Biochemist: A phenylalanine sits on a helix at this site on our target, a phosphohistidine phosphatase from Cytophagales. The binder is a 68-residue minibinder.

Target sequence: MKKLILIRHGKAQEAGNAEKDIDRTLTGTGFADSNRLGRALENKELFPDVIISSNAERAALTSNIIAEAVKYDSSQIRHNDMIYNASVRNLLDLVNNFKEVWDCVYIIGHNPSLSYLAEYLSNAEIGSVSPAGAVILRAEVEHWNEISKNTMYFENYYSPESMSNS

Starting binder: HLSEIVPLKVGDISYALEIFPDGSVTKKRYPLYGAKALPPKEERELLLKAAKKQGAPEAVIEFIKRLQ

Backbone model:
Amino acid sequence: MKKLILIRHGKAQEAGNAEKDIDRTLTGTGFADSNRLGRALENKELFPDVIISSNAERAALTSNIIAEAVKYDSSQIRHNDMIYNASVRNLLDLVNNFKEVWDCVYIIGHNPSLSYLAEYLSNAEIGSVSPAGAVILRAEVEHWNEISKNTMYFENYYSPESMSNS
Amino acid sequence: HLSEIVPLKVGDISYALEIFPDGSVTKKRYPLYGAKALPPKEERELLLKAAKKQGAPEAVIEFIKRLQ
């Protein structure tokens, strides 16, 4: 059993608030939504063996907030700068090279490639992943290099709207 | 019933200053990229400077001034 949890970073500050795009950080809403997602993942007992994050500040911060909620040591978060501008193919290659001892992996990344990867792997009509949204995918495979087109089952999708309690 | 989160940053350490309806404030620290914690005195001084530069709410500024 392999689980892949594809997470889009939380809502970020608008362009022009930082000198470089990669340095744009989360809004207060982005913080709150990321924490709510982390609590939802903890509640569902979807604990990661590893968290892999884009090097963009908004993704790194999202991953740290989620790590706290699921009690993952944030110093162990793996930052991968290829994710910032990754194609679907780049992300698939990353997944195919995961360590075999890992059974549950989080990737914090960016649209549109994150959303396209989710649909490519599951053949499900998921649409655009919202900021601080998470797609839960699973596969009954022995090796990560078996993951490809339509090899994963779409289990669930969490978004700020679906996690709201009013 | 809703709280407000004021994001602040000092170097590679991000902070969430959360203001609750009763006026109380909490602080959470998120070191990024393996950043190390700052000594408490330095943290207070730099965080206060960042909060003032950003125009943070007075409740946040008063909370930071009282940090040990």

How do they meet?

Structural biologist: The structures and all effects on binding are computed predictions, not measurements. Binder I5, P7, A16 and Y30 gather around that phenylalanine, target F31. Binder Y30, L32 and Y33 lie along the target helix bearing E57, A60, L61 and N64, while binder K9 and K28 form salt bridges with target E57 and E68, respectively.

Biochemist: That design is the current lead until a mutant beats it. Is Y33Q likely to gain or lose affinity?

Structural biologist: It is predicted to lose a great deal. Binder Y33, in a loop, rests against target N55, A60 and H79 and hydrogen-bonds to the backbone of N55 and E57. With glutamine, the binder cannot be placed reliably. A flexible amide is probably a poor substitute for that broad ring.

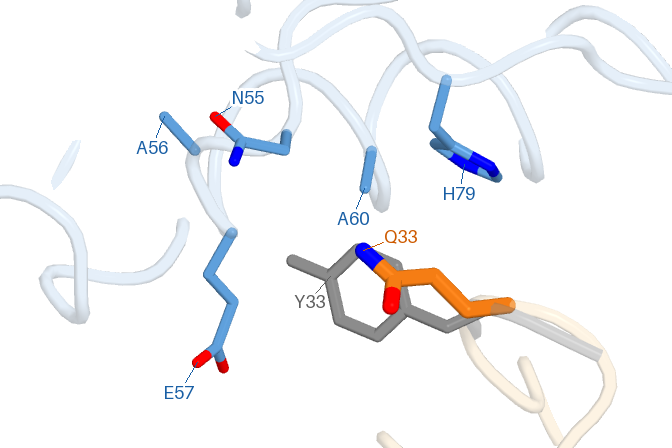
Binder swap Y33Q, with the old side chain gray, the new one orange, and target N55, A56, E57, A60 and H79 blue. In every panel, a dashed line is a polar contact in that particular model; the text counts only contacts that most of the models share.

Biochemist: Does L32T bind less well than the current lead?

Structural biologist: Yes, far less well in the prediction. The binder's loop residue L32 nestles against target E57, L61 and N64, and the mutant has no trustworthy docked position. Threonine is shorter and partly polar, so it presumably cannot cover the same helix surface.

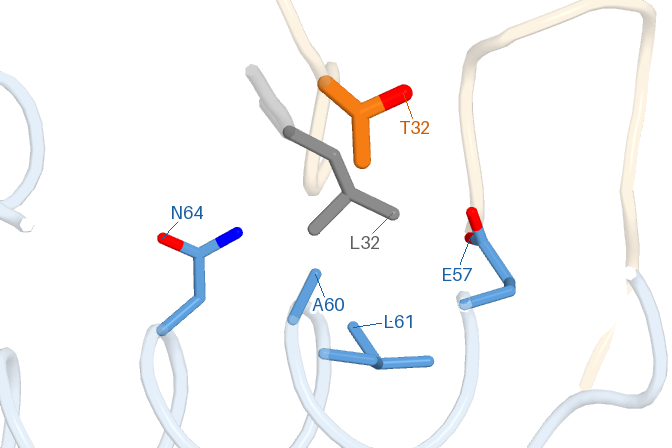
Binder swap L32T beside target E57, A60, L61 and N64.

Biochemist: Tell me what R66K does to the interaction.

Structural biologist: Nothing notable; it is expected to hold. Position 66 is in the binder's second helix, where neither positive side chain makes lasting contact with the target. The swap is not kept.

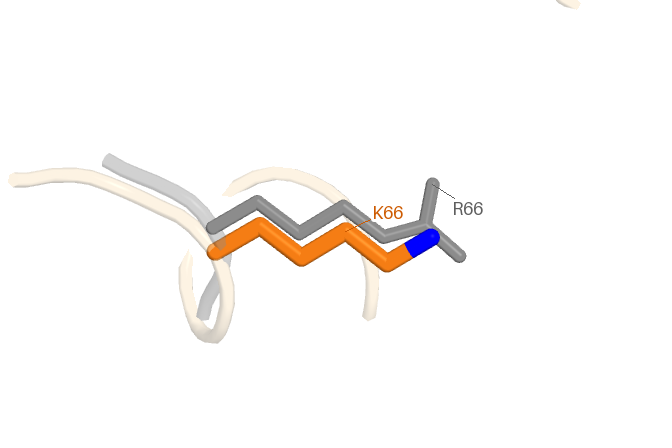
Binder swap R66K, with no target residue near enough to draw.

Biochemist: So if I introduce Y30F, P31K and Y33W, does binding go down?

Structural biologist: No, predicted binding holds steady, and the current lead stays. On the binder's third strand, F30 keeps the tyrosine's packing against target F31, L61, N64 and I65 but lacks its hydrogen bond to E68. Binder K31, like the proline, only grazes target N64. Binder W33 still covers target N55, A60 and H79, without the backbone hydrogen bonds, and binder P7 picks up target G28. Ring packing may matter more than those hydrogen bonds, though the swaps could be offsetting each other.

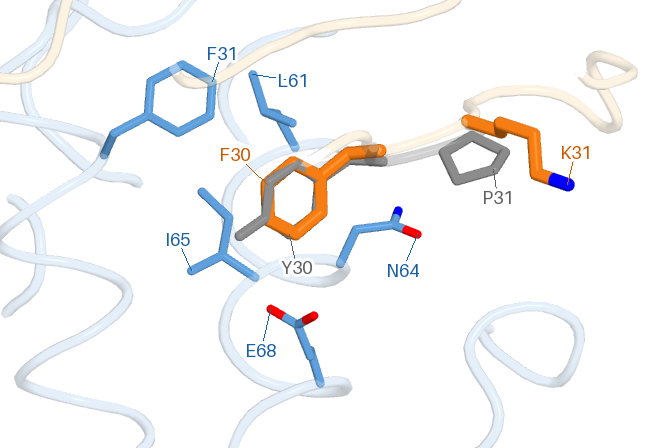
Binder swaps Y30F and P31K with target F31, L61, N64, I65 and E68.

Biochemist: Is the mutant with S14Q, Y15L and A16F predicted to be the better binder?

Structural biologist: No, predicted far worse. All three lie on the binder's second strand. Q14 keeps serine's contact with target L61 and adds a hydrogen bond to target T25. L15 loses a faint contact with target F31, while F16 reaches target L26 as well as F31. Binder K28 gains target F31, and the backbone of binder Y33 bonds to target E57. However, binder P7 leaves target F31, and binder K9 loses its packing and salt bridge with target E57. Added bulk may displace the first strand, but no single swap can be blamed.

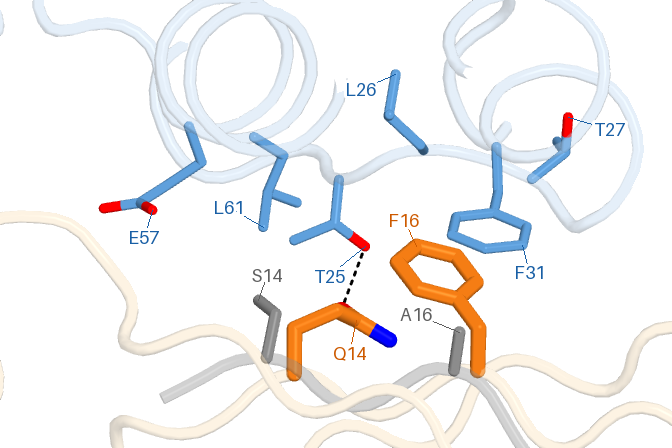
Binder swaps S14Q and A16F among target T25, L26, T27, F31, E57 and L61.

Biochemist: Is A16Y alone likely to gain or lose affinity?

Structural biologist: It is expected to lose affinity. Tyrosine meets target F31 as alanine does, and binder K28 joins in. But binder P7, K9 and Y30 lose their packing against target F31, E57 and L61, respectively. I infer that a small residue here lets its neighbours settle onto the target.

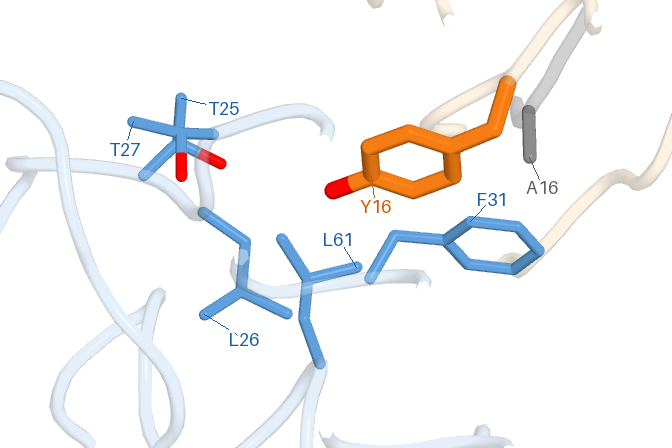
Binder swap A16Y near target T25, L26, T27, F31 and L61.

Biochemist: Does Y15I bind less well than the current lead?

Structural biologist: Yes, less well as modelled. Binder Y15 just brushes target F31, and isoleucine makes no consistent contact. So small a difference hardly explains the loss.

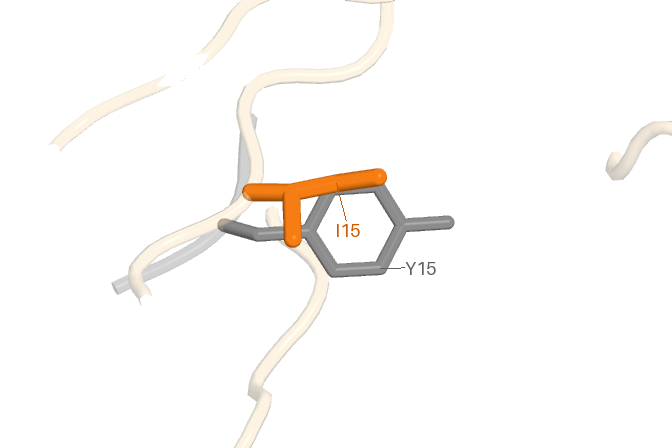
Binder swap Y15I, with no target residue in drawing range.

Biochemist: What does F63Y do to the interaction?

Structural biologist: The computed interaction is about the same, so the swap is left out. It adds a hydroxyl in the binder's second helix, where neither ring engages the target.

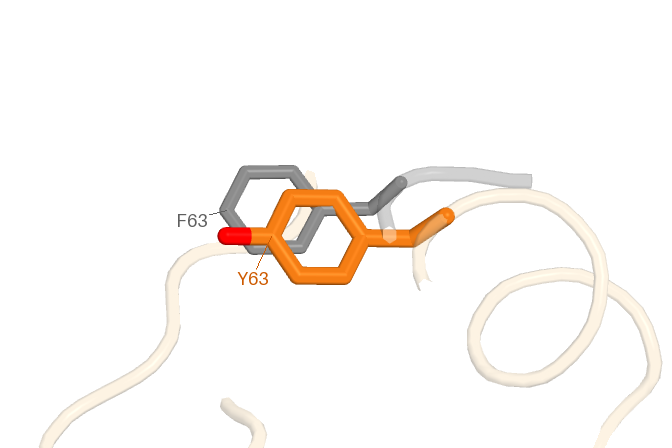
Binder swap F63Y, with no target residue close enough to show.

Biochemist: If I introduce P31Y, does binding go down?

Structural biologist: No, predicted binding goes up, and this mutant becomes the current lead. Both residues merely skim target N64, so the contacts don't explain it. Replacing proline can favor a strand, but lysine here brings no net gain in the earlier combination, so the cause stays open.

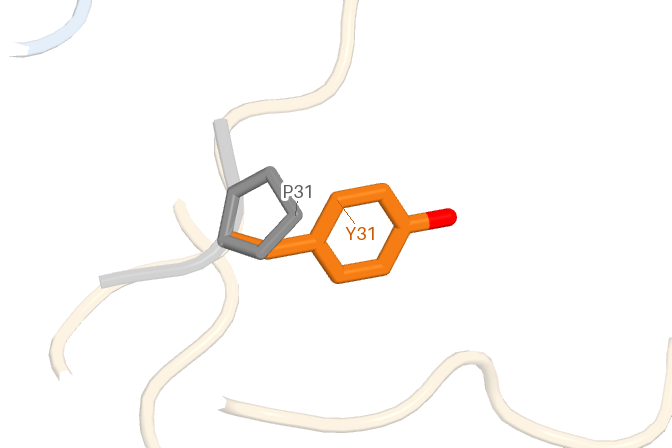
Binder swap P31Y, with no target residue near enough to appear.

Biochemist: Is a mutant adding L2P, R29K and Y33F predicted to be the better binder?

Structural biologist: Yes, predicted better, and all three carry forward. Binder positions 2, in a loop, and 29, on the third strand, have no stable target contact before or after. Binder F33 gives up tyrosine's hydrogen bonds to the backbone of target N55 and E57, keeps A60 and H79, and lies against N55. The salt bridge from binder K28 to target E68 also disappears. These changes don't reveal which swap helps.

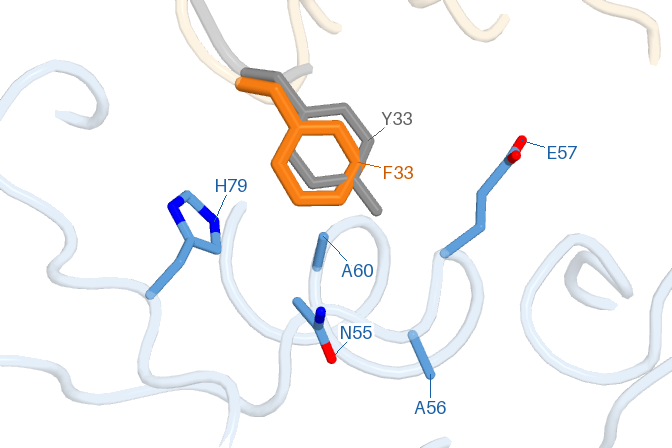
Binder swap Y33F beside target N55, A56, E57, A60 and H79.

Biochemist: Would P39D gain or lose affinity?

Structural biologist: Likely neither; predicted affinity holds, and proline stays. This binder loop position has no persistent target contact with either residue, so the new charge has no evident partner there.

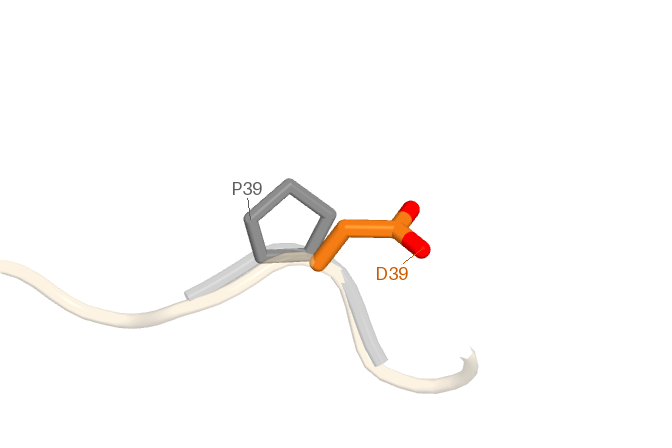
Binder swap P39D, with no target residue close enough to draw.

Biochemist: Does the reversal, F33Y, bind less well than the current lead?

Structural biologist: No, about as well by prediction, so F33 remains. Tyrosine keeps target A60 and H79 and trades packing against N55 for a hydrogen bond to its backbone. The hydroxyl seems optional, which suggests that Y33F alone doesn't account for the earlier gain.

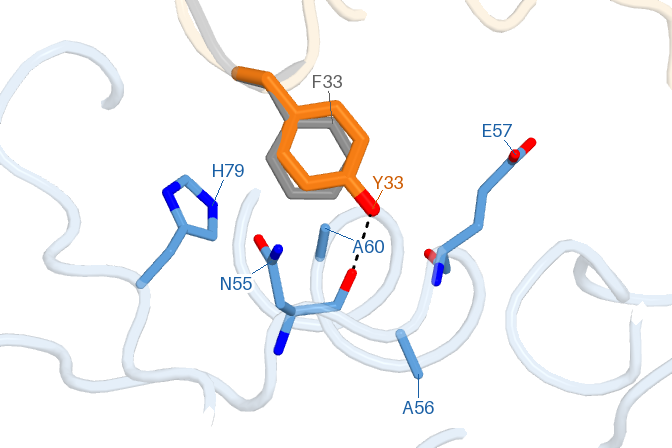
Binder swap F33Y with target N55, A56, E57, A60 and H79.

Biochemist: Say what D12Y does to the interaction.

Structural biologist: It tightens the modelled interaction and joins the current lead. Aspartate in this binder loop has no regular target partner, whereas tyrosine leans on target E57, which binder F33 now also reaches. The ring may help by covering the glutamate's carbon chain, and removing a negative charge near E57 may ease repulsion.

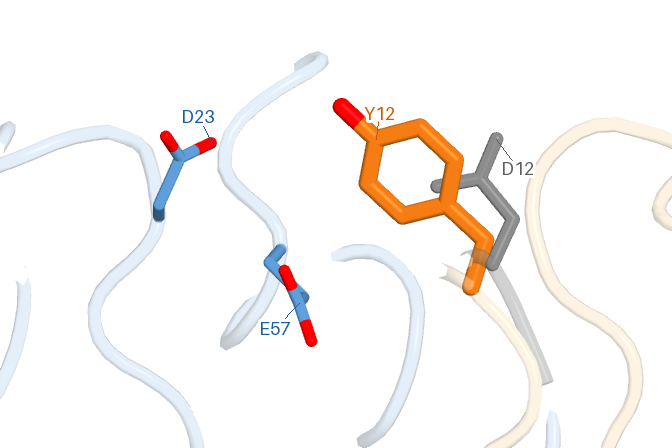
Binder swap D12Y near target D23 and E57.

Biochemist: So if I introduce L32A, does binding go down?

Structural biologist: Yes, predicted binding drops sharply. Binder L32 now spans target E57, A60, L61 and N64, and with alanine no dependable arrangement emerges. As with threonine, a shorter side chain probably leaves this patch unfilled.

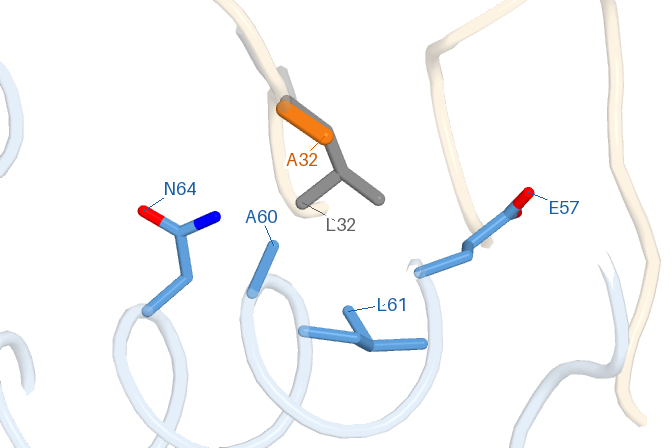
Binder swap L32A beside target E57, A60, L61 and N64.

Biochemist: Is Y15F predicted to be the better binder?

Structural biologist: No, predicted comparable, so tyrosine stays. Either ring makes only glancing contact with target F31. Since isoleucine fares worse, an aromatic shape may be useful here, perhaps within the binder's own fold.

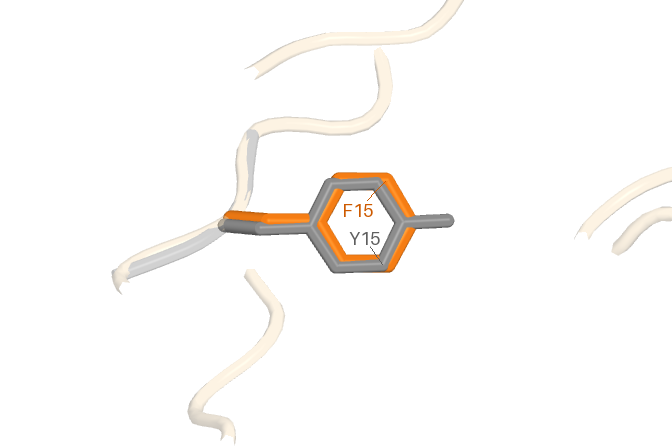
Binder swap Y15F, with no target residue within drawing distance.

Biochemist: Assess whether Y30L is likely to gain or lose affinity.

Structural biologist: It is predicted to lose affinity. Binder Y30 touches target F31, L61, N64 and I65 and hydrogen-bonds to E68; leucine retains only L61. Binder Y12 and F33 also slip off target E57. Phenylalanine preserves the packing at this position, so a ring's reach seems to matter beyond simple hydrophobicity.

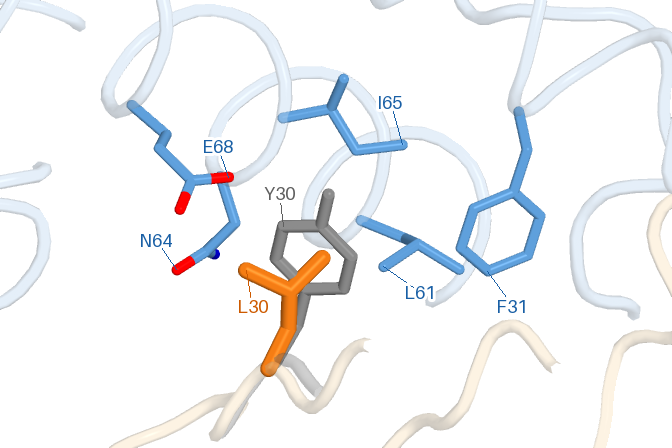
Binder swap Y30L among target F31, L61, N64, I65 and E68.

Biochemist: Does the mutant with S14L, A16F and Y31N bind less well than the current lead?

Structural biologist: Yes, far less well as computed. The binder shifts on the target, and its positions 14, 16 and 31 lose touch with target L61, F31 and N64, respectively. Binder I5 also parts from target A32, binder P7 from target T27, and binder L32 from target E57. Crowding at 16 would fit the other mutants with a ring there, but these swaps aren't separated.

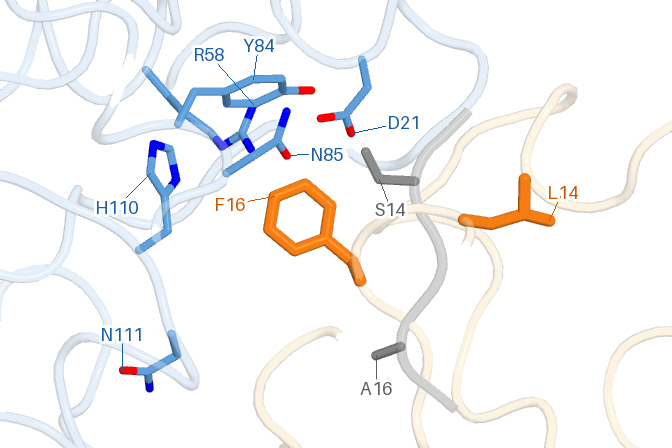
Binder swaps A16F and S14L, with the old binder laid onto the new pose, near target D21, R58, Y84, N85, H110 and N111.

Biochemist: Which design comes out best overall?

Structural biologist: The one carrying L2P, D12Y, R29K, P31Y and Y33F. It is predicted to bind far better than the starting design, with a confidently modelled interface.

Final binder: HPSEIVPLKVGYISYALEIFPDGSVTKKKYYLFGAKALPPKEERELLLKAAKKQGAPEAVIEFIKRLQ

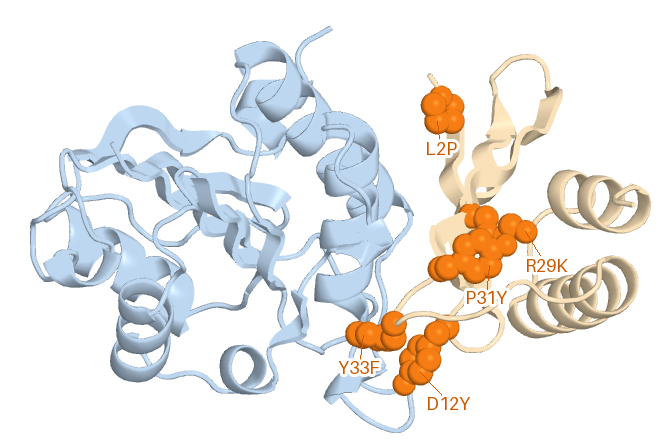
The whole final complex, with the target pale blue, the binder pale orange and side chains that differ from the start as orange spheres.

Biochemist: What does this target want from a binder?

Structural biologist: The predictions favor broad packing against its helices, carried by an aromatic ring at binder position 30, leucine at 32 and another ring at 33, where phenylalanine and tyrosine do about equally well. Around target F31, they favor a small alanine at binder 16, alongside binder I5 and P7. Near target E57, they favor tyrosine over aspartate at binder 12, with the salt bridge from binder K9 retained, though I5, P7 and K9 are never themselves varied. They also prefer an aromatic residue at binder 15 and tyrosine over proline at binder 31, for reasons the contacts leave unclear. They argue against shortening binder L32, putting leucine at 30 or glutamine at 33, and adding bulk at 16, where a larger side chain appears to cost its neighbours their contacts.